Reshaping a helical minibinder against serine O-acetyltransferase

The target was serine O-acetyltransferase from Aliiroseovarius crassostreae, an enzyme of cysteine biosynthesis, although the sequence used may cover only one domain. The site lay toward its N-terminal end, on a group of helices with hydrophobic side chains bordered by polar and charged ones.

Target sequence: MQKDPSLEGQPAFALVPHSPFIATLCYRIAHALWSDAKSGEHTRDAMAISHFARSLTGVEIHPAATIGKRFVLDHGTNTVIGATCEIGSDCYILNGVVLGARGIAGNDARKRHPTIGNRVQIGAFARVLGDVHIGDDCFICPWSLITRDVVPDTIVKPQIPTGSFSTHLNEAPSHVA

Starting binder, 68 residues: NEEKEKKKREELEKMFEELAEMGDELDELIDEKKKNGGDDNDEIVEKIIKLAEKMFEMLMELIELMAQ

Computed backbone of the complex, before any changes:
Amino acid sequence: MQKDPSLEGQPAFALVPHSPFIATLCYRIAHALWSDAKSGEHTRDAMAISHFARSLTGVEIHPAATIGKRFVLDHGTNTVIGATCEIGSDCYILNGVVLGARGIAGNDARKRHPTIGNRVQIGAFARVLGDVHIGDDCFICPWSLITRDVVPDTIVKPQIPTGSFSTHLNEAPSHVA
Amino acid sequence: NEEKEKKKREELEKMFEELAEMGDELDELIDEKKKNGGDDNDEIVEKIIKLAEKMFEMLMELIELMAQ
């Protein structure tokens, strides 16, 4: 059961879910149908429900992904969760997050999406790419780009692009002291 | 009118609560299937499929009610 924290203080809507709840619910339904590997009809239905959810909510969660209990999407729009993703329990993921594959080299056939532990928070527009492992209790700040494993209890911050100055100072190649 | 909107809100809240409860039930059935190996347990699989179909039907009704 998922609720948007921004609505919890509204009496009339305390129990009324919105787009992130719908997206998560559709995923749970699609995943259940996907888990019946013996029926092509159920696999097609799972993909259809996933596409329906994407059209309605802007969230793309592949039915094959494994997501633990008490999963929370906050806003959710433009978040993409790939087919081989594994996400633990009590995770909190904002909008614009991509849990995706790296390029085609070496990881194209099998597990190619991230494995996320328990109680992980992933800020808006963060990207976790490839078969990497994010340990339990990590906090991934917005806009982070992660392509390597992260040990538990880590806060990942993006490197902020700031201006830098070269000691070149626009001088010719000749020696400058 | 106010009375009509109040009834709509109450129905929506009930449907969301039911869907959340069914979601929890679905999770339990999937866990049970994994625990039993999954294969040849047609009873658990049938329960999962029926519940998923019921949940989707109720979700579609919910969306239609919200759009009114």

All structures and binding effects described here came from computer modelling, and none was measured in the lab.

The binder began with two helices against the site. Its first helix laid F16, L19, L26 and I30 along target F21, L25 and A32, while its second ran from I48 to I63 across target A32, L33, H42, I29, I49, L25 and F52. Each candidate was made from the template, meaning the best design so far, and compared with it. Mutations always refer to the binder.

Candidate 1 combined R9K and K33L, and predicted binding was sharply reduced. The model could not place it with confidence. Binder R9 had made no consistent contact, but binder K33 had hydrogen-bonded to the backbone of target S35. A leucine side chain cannot make that bond, which may explain the loss, though R9K was not tested separately.

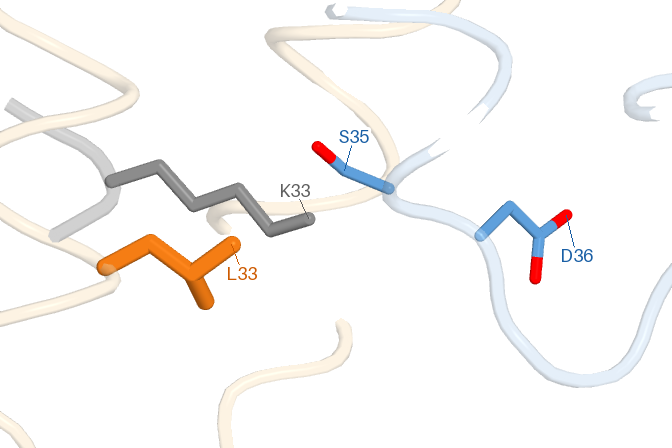
K33L near target S35 and D36, with the old side chain in gray, the new one in orange and target residues in blue. In every panel, a dashed line is a polar contact in that particular model; only those that persist from model to model count as bonds in the text.

With E13Q and F56E, candidate 2 also had greatly reduced predicted binding. No reliable pose emerged. Binder E13 had only grazed target L15, whereas binder F56 had rested against target I29, I49 and F52. Burying a carboxylate among those hydrophobic groups would be costly, making F56E the likelier cause.

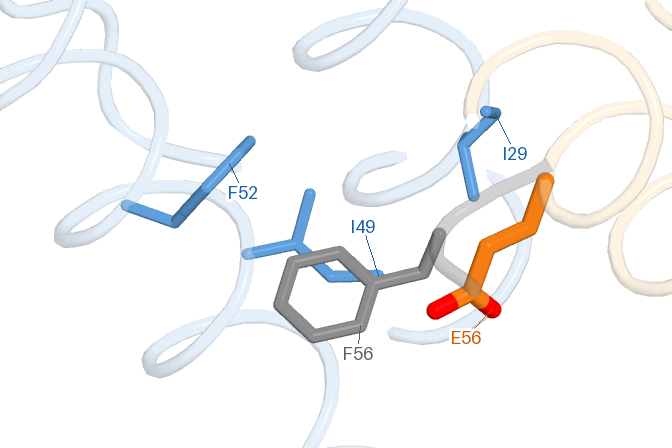
F56E with target I29, I49 and F52.

Candidate 3 carried L19Y and D24N, which reduced predicted binding by a wide margin. Its placement was again uncertain. Binder L19 had lain against target L25, and binder D24 had no regular partner. Tyrosine may have been too bulky or too polar for that leucine-to-leucine contact.

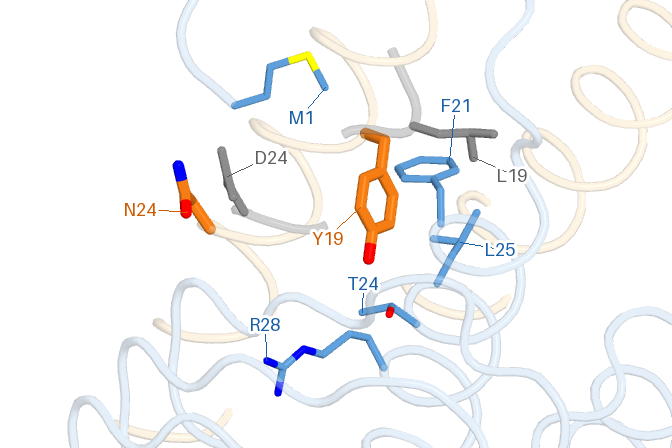
L19Y and D24N with target M1, F21, T24, L25 and R28.

A20R and I49V together reduced predicted binding in candidate 4. The arginine brushed target F21, where alanine had made no lasting contact. The valine still met target L33 and H42, as isoleucine had. Being one carbon smaller, it may have fitted less snugly, but the contacts offered no clear explanation.

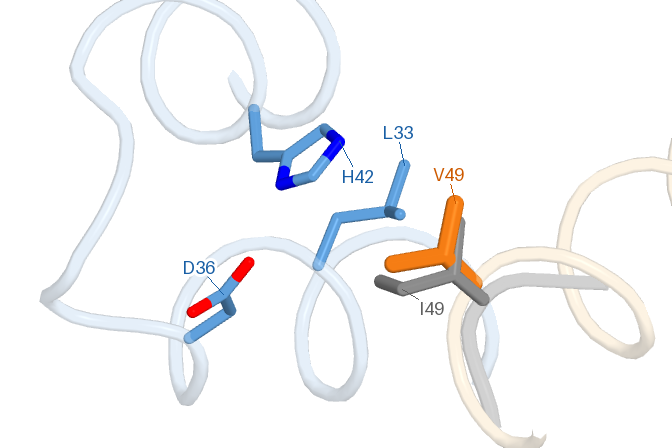
I49V with target L33, D36 and H42.

In candidate 5, D40S and L59V left predicted binding much reduced. The serine gave up a marginal contact between the binder's loop and target K38. The valine kept leucine's partner, target L25, but the binder shifted on the site. A shorter side chain at 59 may have needed that movement to reach the same surface.

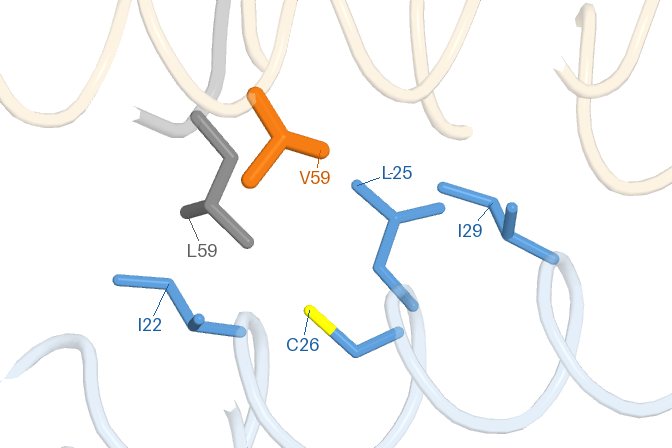
L59V with target I22, L25, C26 and I29.

Candidate 6 paired F16I with I49H, and predicted binding was reduced. Binder residue 16 still touched target F21. The histidine stayed beside target L33 and H42 and even added a hydrogen bond to H42. That bond evidently did not offset the costs, which might have included a polar ring against a leucine or a poorer fit at 16.

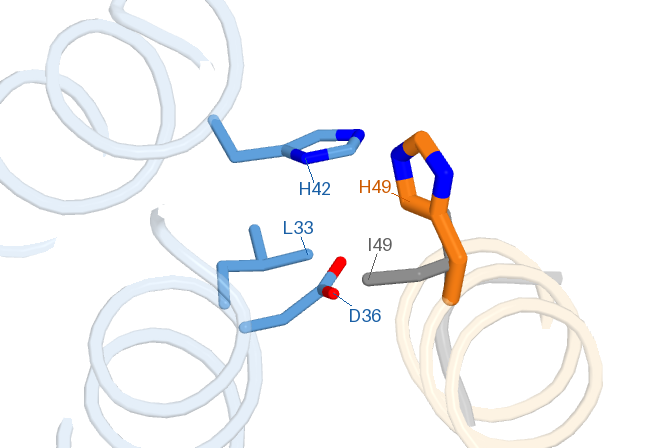
I49H with target L33, D36 and H42.

The mutations I48N and F56V gave candidate 7 heavily reduced predicted binding. Binder residue 48 traded its contact with target A32 for contact and a hydrogen bond with target D36. Valine at 56 held on to target I29 but lost target I49 and F52. Salt bridges appeared from binder D27 to target R28 and from binder K33 to target D36, yet these polar gains apparently could not replace the hydrophobic packing.

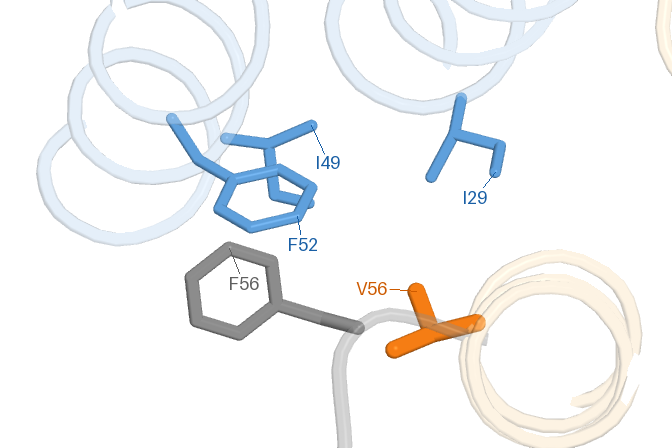
F56V with target I29, I49 and F52.

Candidate 8 introduced F16M and E53K, and predicted binding improved. The methionine kept the contact with target F21 and extended to target H18, perhaps because its flexible chain could follow the surface better than a rigid ring. The lysine came lightly against target H42, where glutamate had made no stable contact. Binder F56 lost touch with target F52 without cancelling the gain. Either mutation could have been responsible, and both entered the template.

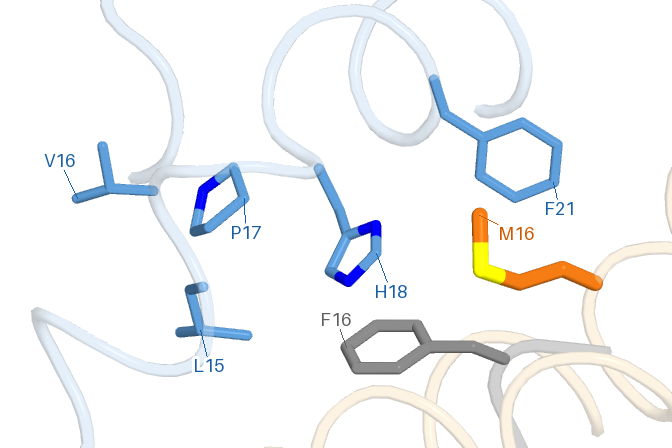
F16M with target L15, V16, P17, H18 and F21.

For candidate 9, D27Q and L59W brought a steep reduction in predicted binding. The glutamine turned a faint contact with target R28 into a hydrogen bond, and the tryptophan spread beyond target L25 to I22, C26 and F52. But the pose moved, breaking the salt bridge from binder D31 to target K69 and separating binder V45 from target D36 and binder A52 from target L33. Since the valine variant had also shifted, position 59 may act as a spacer for which leucine is about the right size.

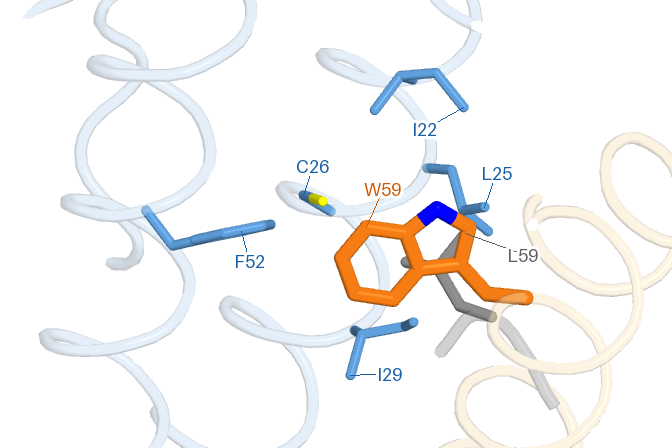
L59W with target I22, L25, C26, I29 and F52.

V45M and F56H, tested in candidate 10, improved predicted binding. The methionine retained valine's contact with target D36 and also reached target S35. The histidine met target I29 and I49, just as phenylalanine had in the template. Unlike glutamate or valine, histidine offers a flat ring and can remain neutral, which may be why it was accommodated. The gain could not be assigned to one mutation, and both were carried forward.

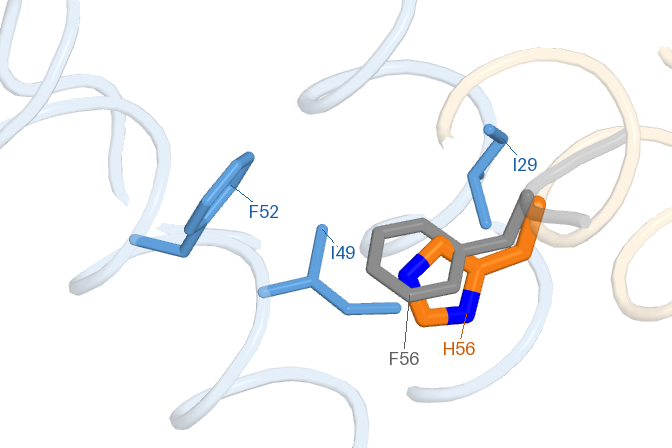
F56H with target I29, I49 and F52.

Candidate 11 had M16I and I63E, and its predicted binding was severely reduced. The model found no dependable arrangement. Binder M16 had touched target H18 and F21, and binder I63 had nestled among target I22, F52 and L56. A charge in that oily patch was a plausible cause, although isoleucine at 16 had now appeared in two weaker candidates and may have contributed.

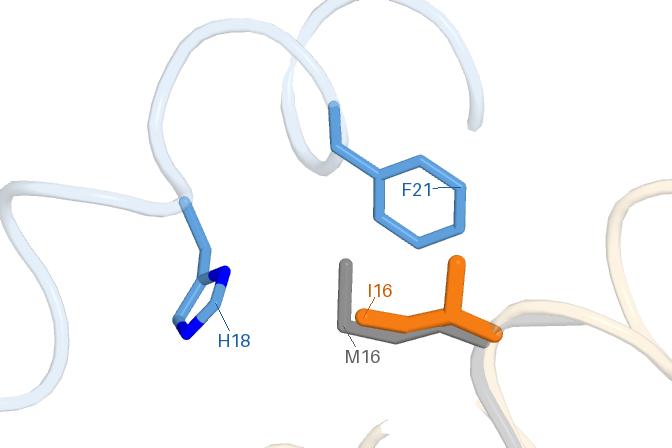
M16I, laid onto the template's pose, with target H18 and F21.

When A20Y and L26Y were combined in candidate 12, predicted binding was drastically reduced. This binder could not be reliably positioned either. Binder A20 had just skimmed target F21, and binder L26 had sat against target A32. An alanine lets the opposing helix come close, so there may have been little room for tyrosine at 26. Position 20 was also suspect, since arginine there had accompanied an earlier loss.

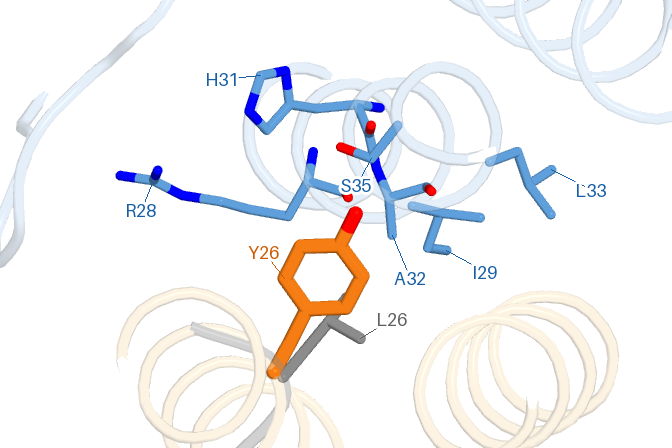
L26Y, laid onto the template's pose, with target R28, I29, H31, A32, L33 and S35.

Candidate 13 brought in G23E and I30F, and the result was improved predicted binding. Glycine had offered no consistent contact, but glutamate lay along target L25 and R28 and formed a salt bridge with the arginine. Glutamate also generally suits a helix better than glycine. The phenylalanine covered target H31 and S35 as well as isoleucine's old partner, A32.

Nearby, binder L19, L26 and D27 picked up target F21, R28 and K69, respectively, while binder A52 and M55 lost target L33 and L25. The first helix seemed to have taken on more of the interface. Both mutations joined the template, with their separate shares unknown.

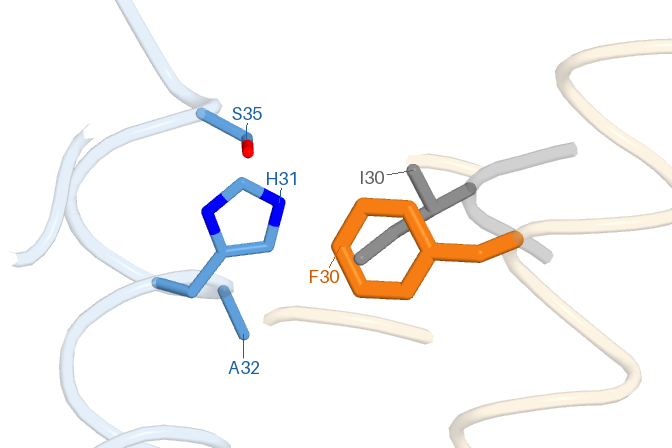
I30F with target H31, A32 and S35.

With M66I and A67M in candidate 14, predicted binding was essentially unchanged. Binder M66 had made glancing contacts with target L15, H18 and I22, whereas isoleucine settled against target A14, L15 and H18. The new methionine at 67 also reached target L15, which alanine had not steadily touched. Extra packing at this end of the helix seemed to add little, and the template was retained.

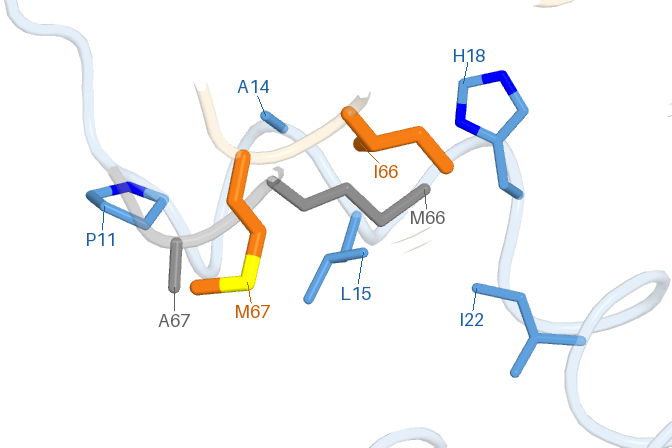
M66I and A67M with target P11, A14, L15, H18 and I22.

Candidate 15 paired K50A with M66I and likewise left predicted binding about unchanged. Binder residue 50 had no regular target contact in either form, and the isoleucine again met target A14, L15 and H18. The similar result with a different partner mutation suggested that M66I was roughly neutral. Neither change was kept.

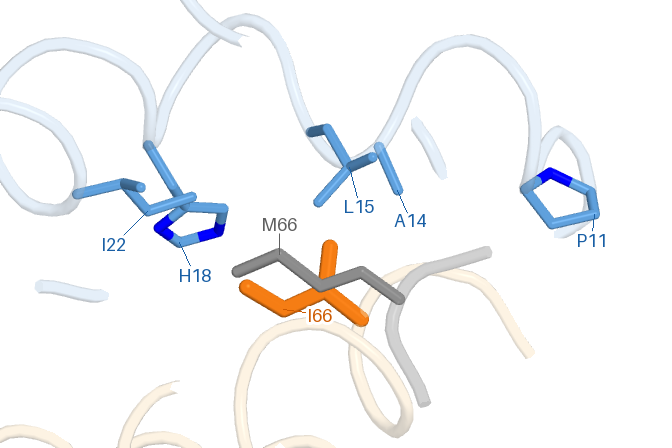
M66I with target P11, A14, L15, H18 and I22.

The best design was candidate 13, carrying F16M, G23E, I30F, V45M, E53K and F56H. Its modelled interface was confident, and its predicted binding was greatly improved over the start.

Final binder: NEEKEKKKREELEKMMEELAEMEDELDELFDEKKKNGGDDNDEIMEKIIKLAKKMHEMLMELIELMAQ

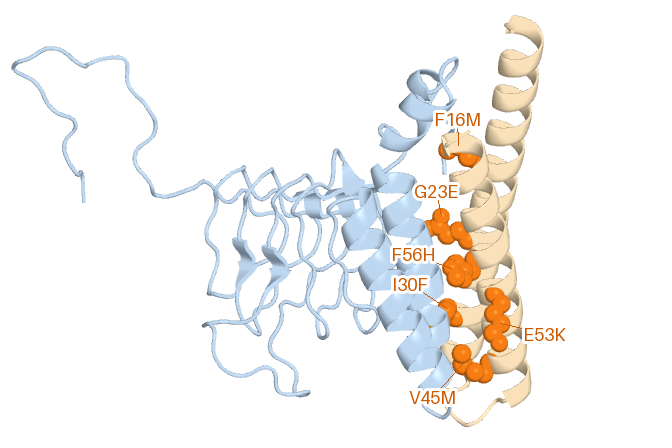
The final complex, with the target in pale blue, the binder in pale orange and side chains that differ from the start as orange spheres.

The predictions favored a closely fitted hydrophobic center, though mutations always came in pairs, so preferences at single positions remain inferences. On the first helix, that meant methionine at 16 and leucine at 19 against target F21 and L25, leucine at 26 against target R28 and A32, and phenylalanine at 30 over target H31, A32 and S35. On the second, it meant isoleucines at 48 and 49 against target A32 and L33, a ring at 56 against target I29 and I49, leucine at 59 against target L25 and C26, and isoleucine at 63 against target I22 and F52.

Around that center, the favored design matched the target's positive charges with acids: binder E17, E23, D31 and D42 paired with target K3, R28, K69 and K38, respectively. Long side chains served the rim, with binder M45 reaching target S35 and D36 and binder K53 hydrogen-bonding to target H42.

The predictions argued against acids at 56 or 63, valine at 56, isoleucine at 16, bulky residues at 20, tyrosine at 19 or 26, replacing I49 or K33, and resizing L59. They gave no clear reward for extra packing at 66 and 67, or for polar bonds gained at the expense of the hydrophobic fit.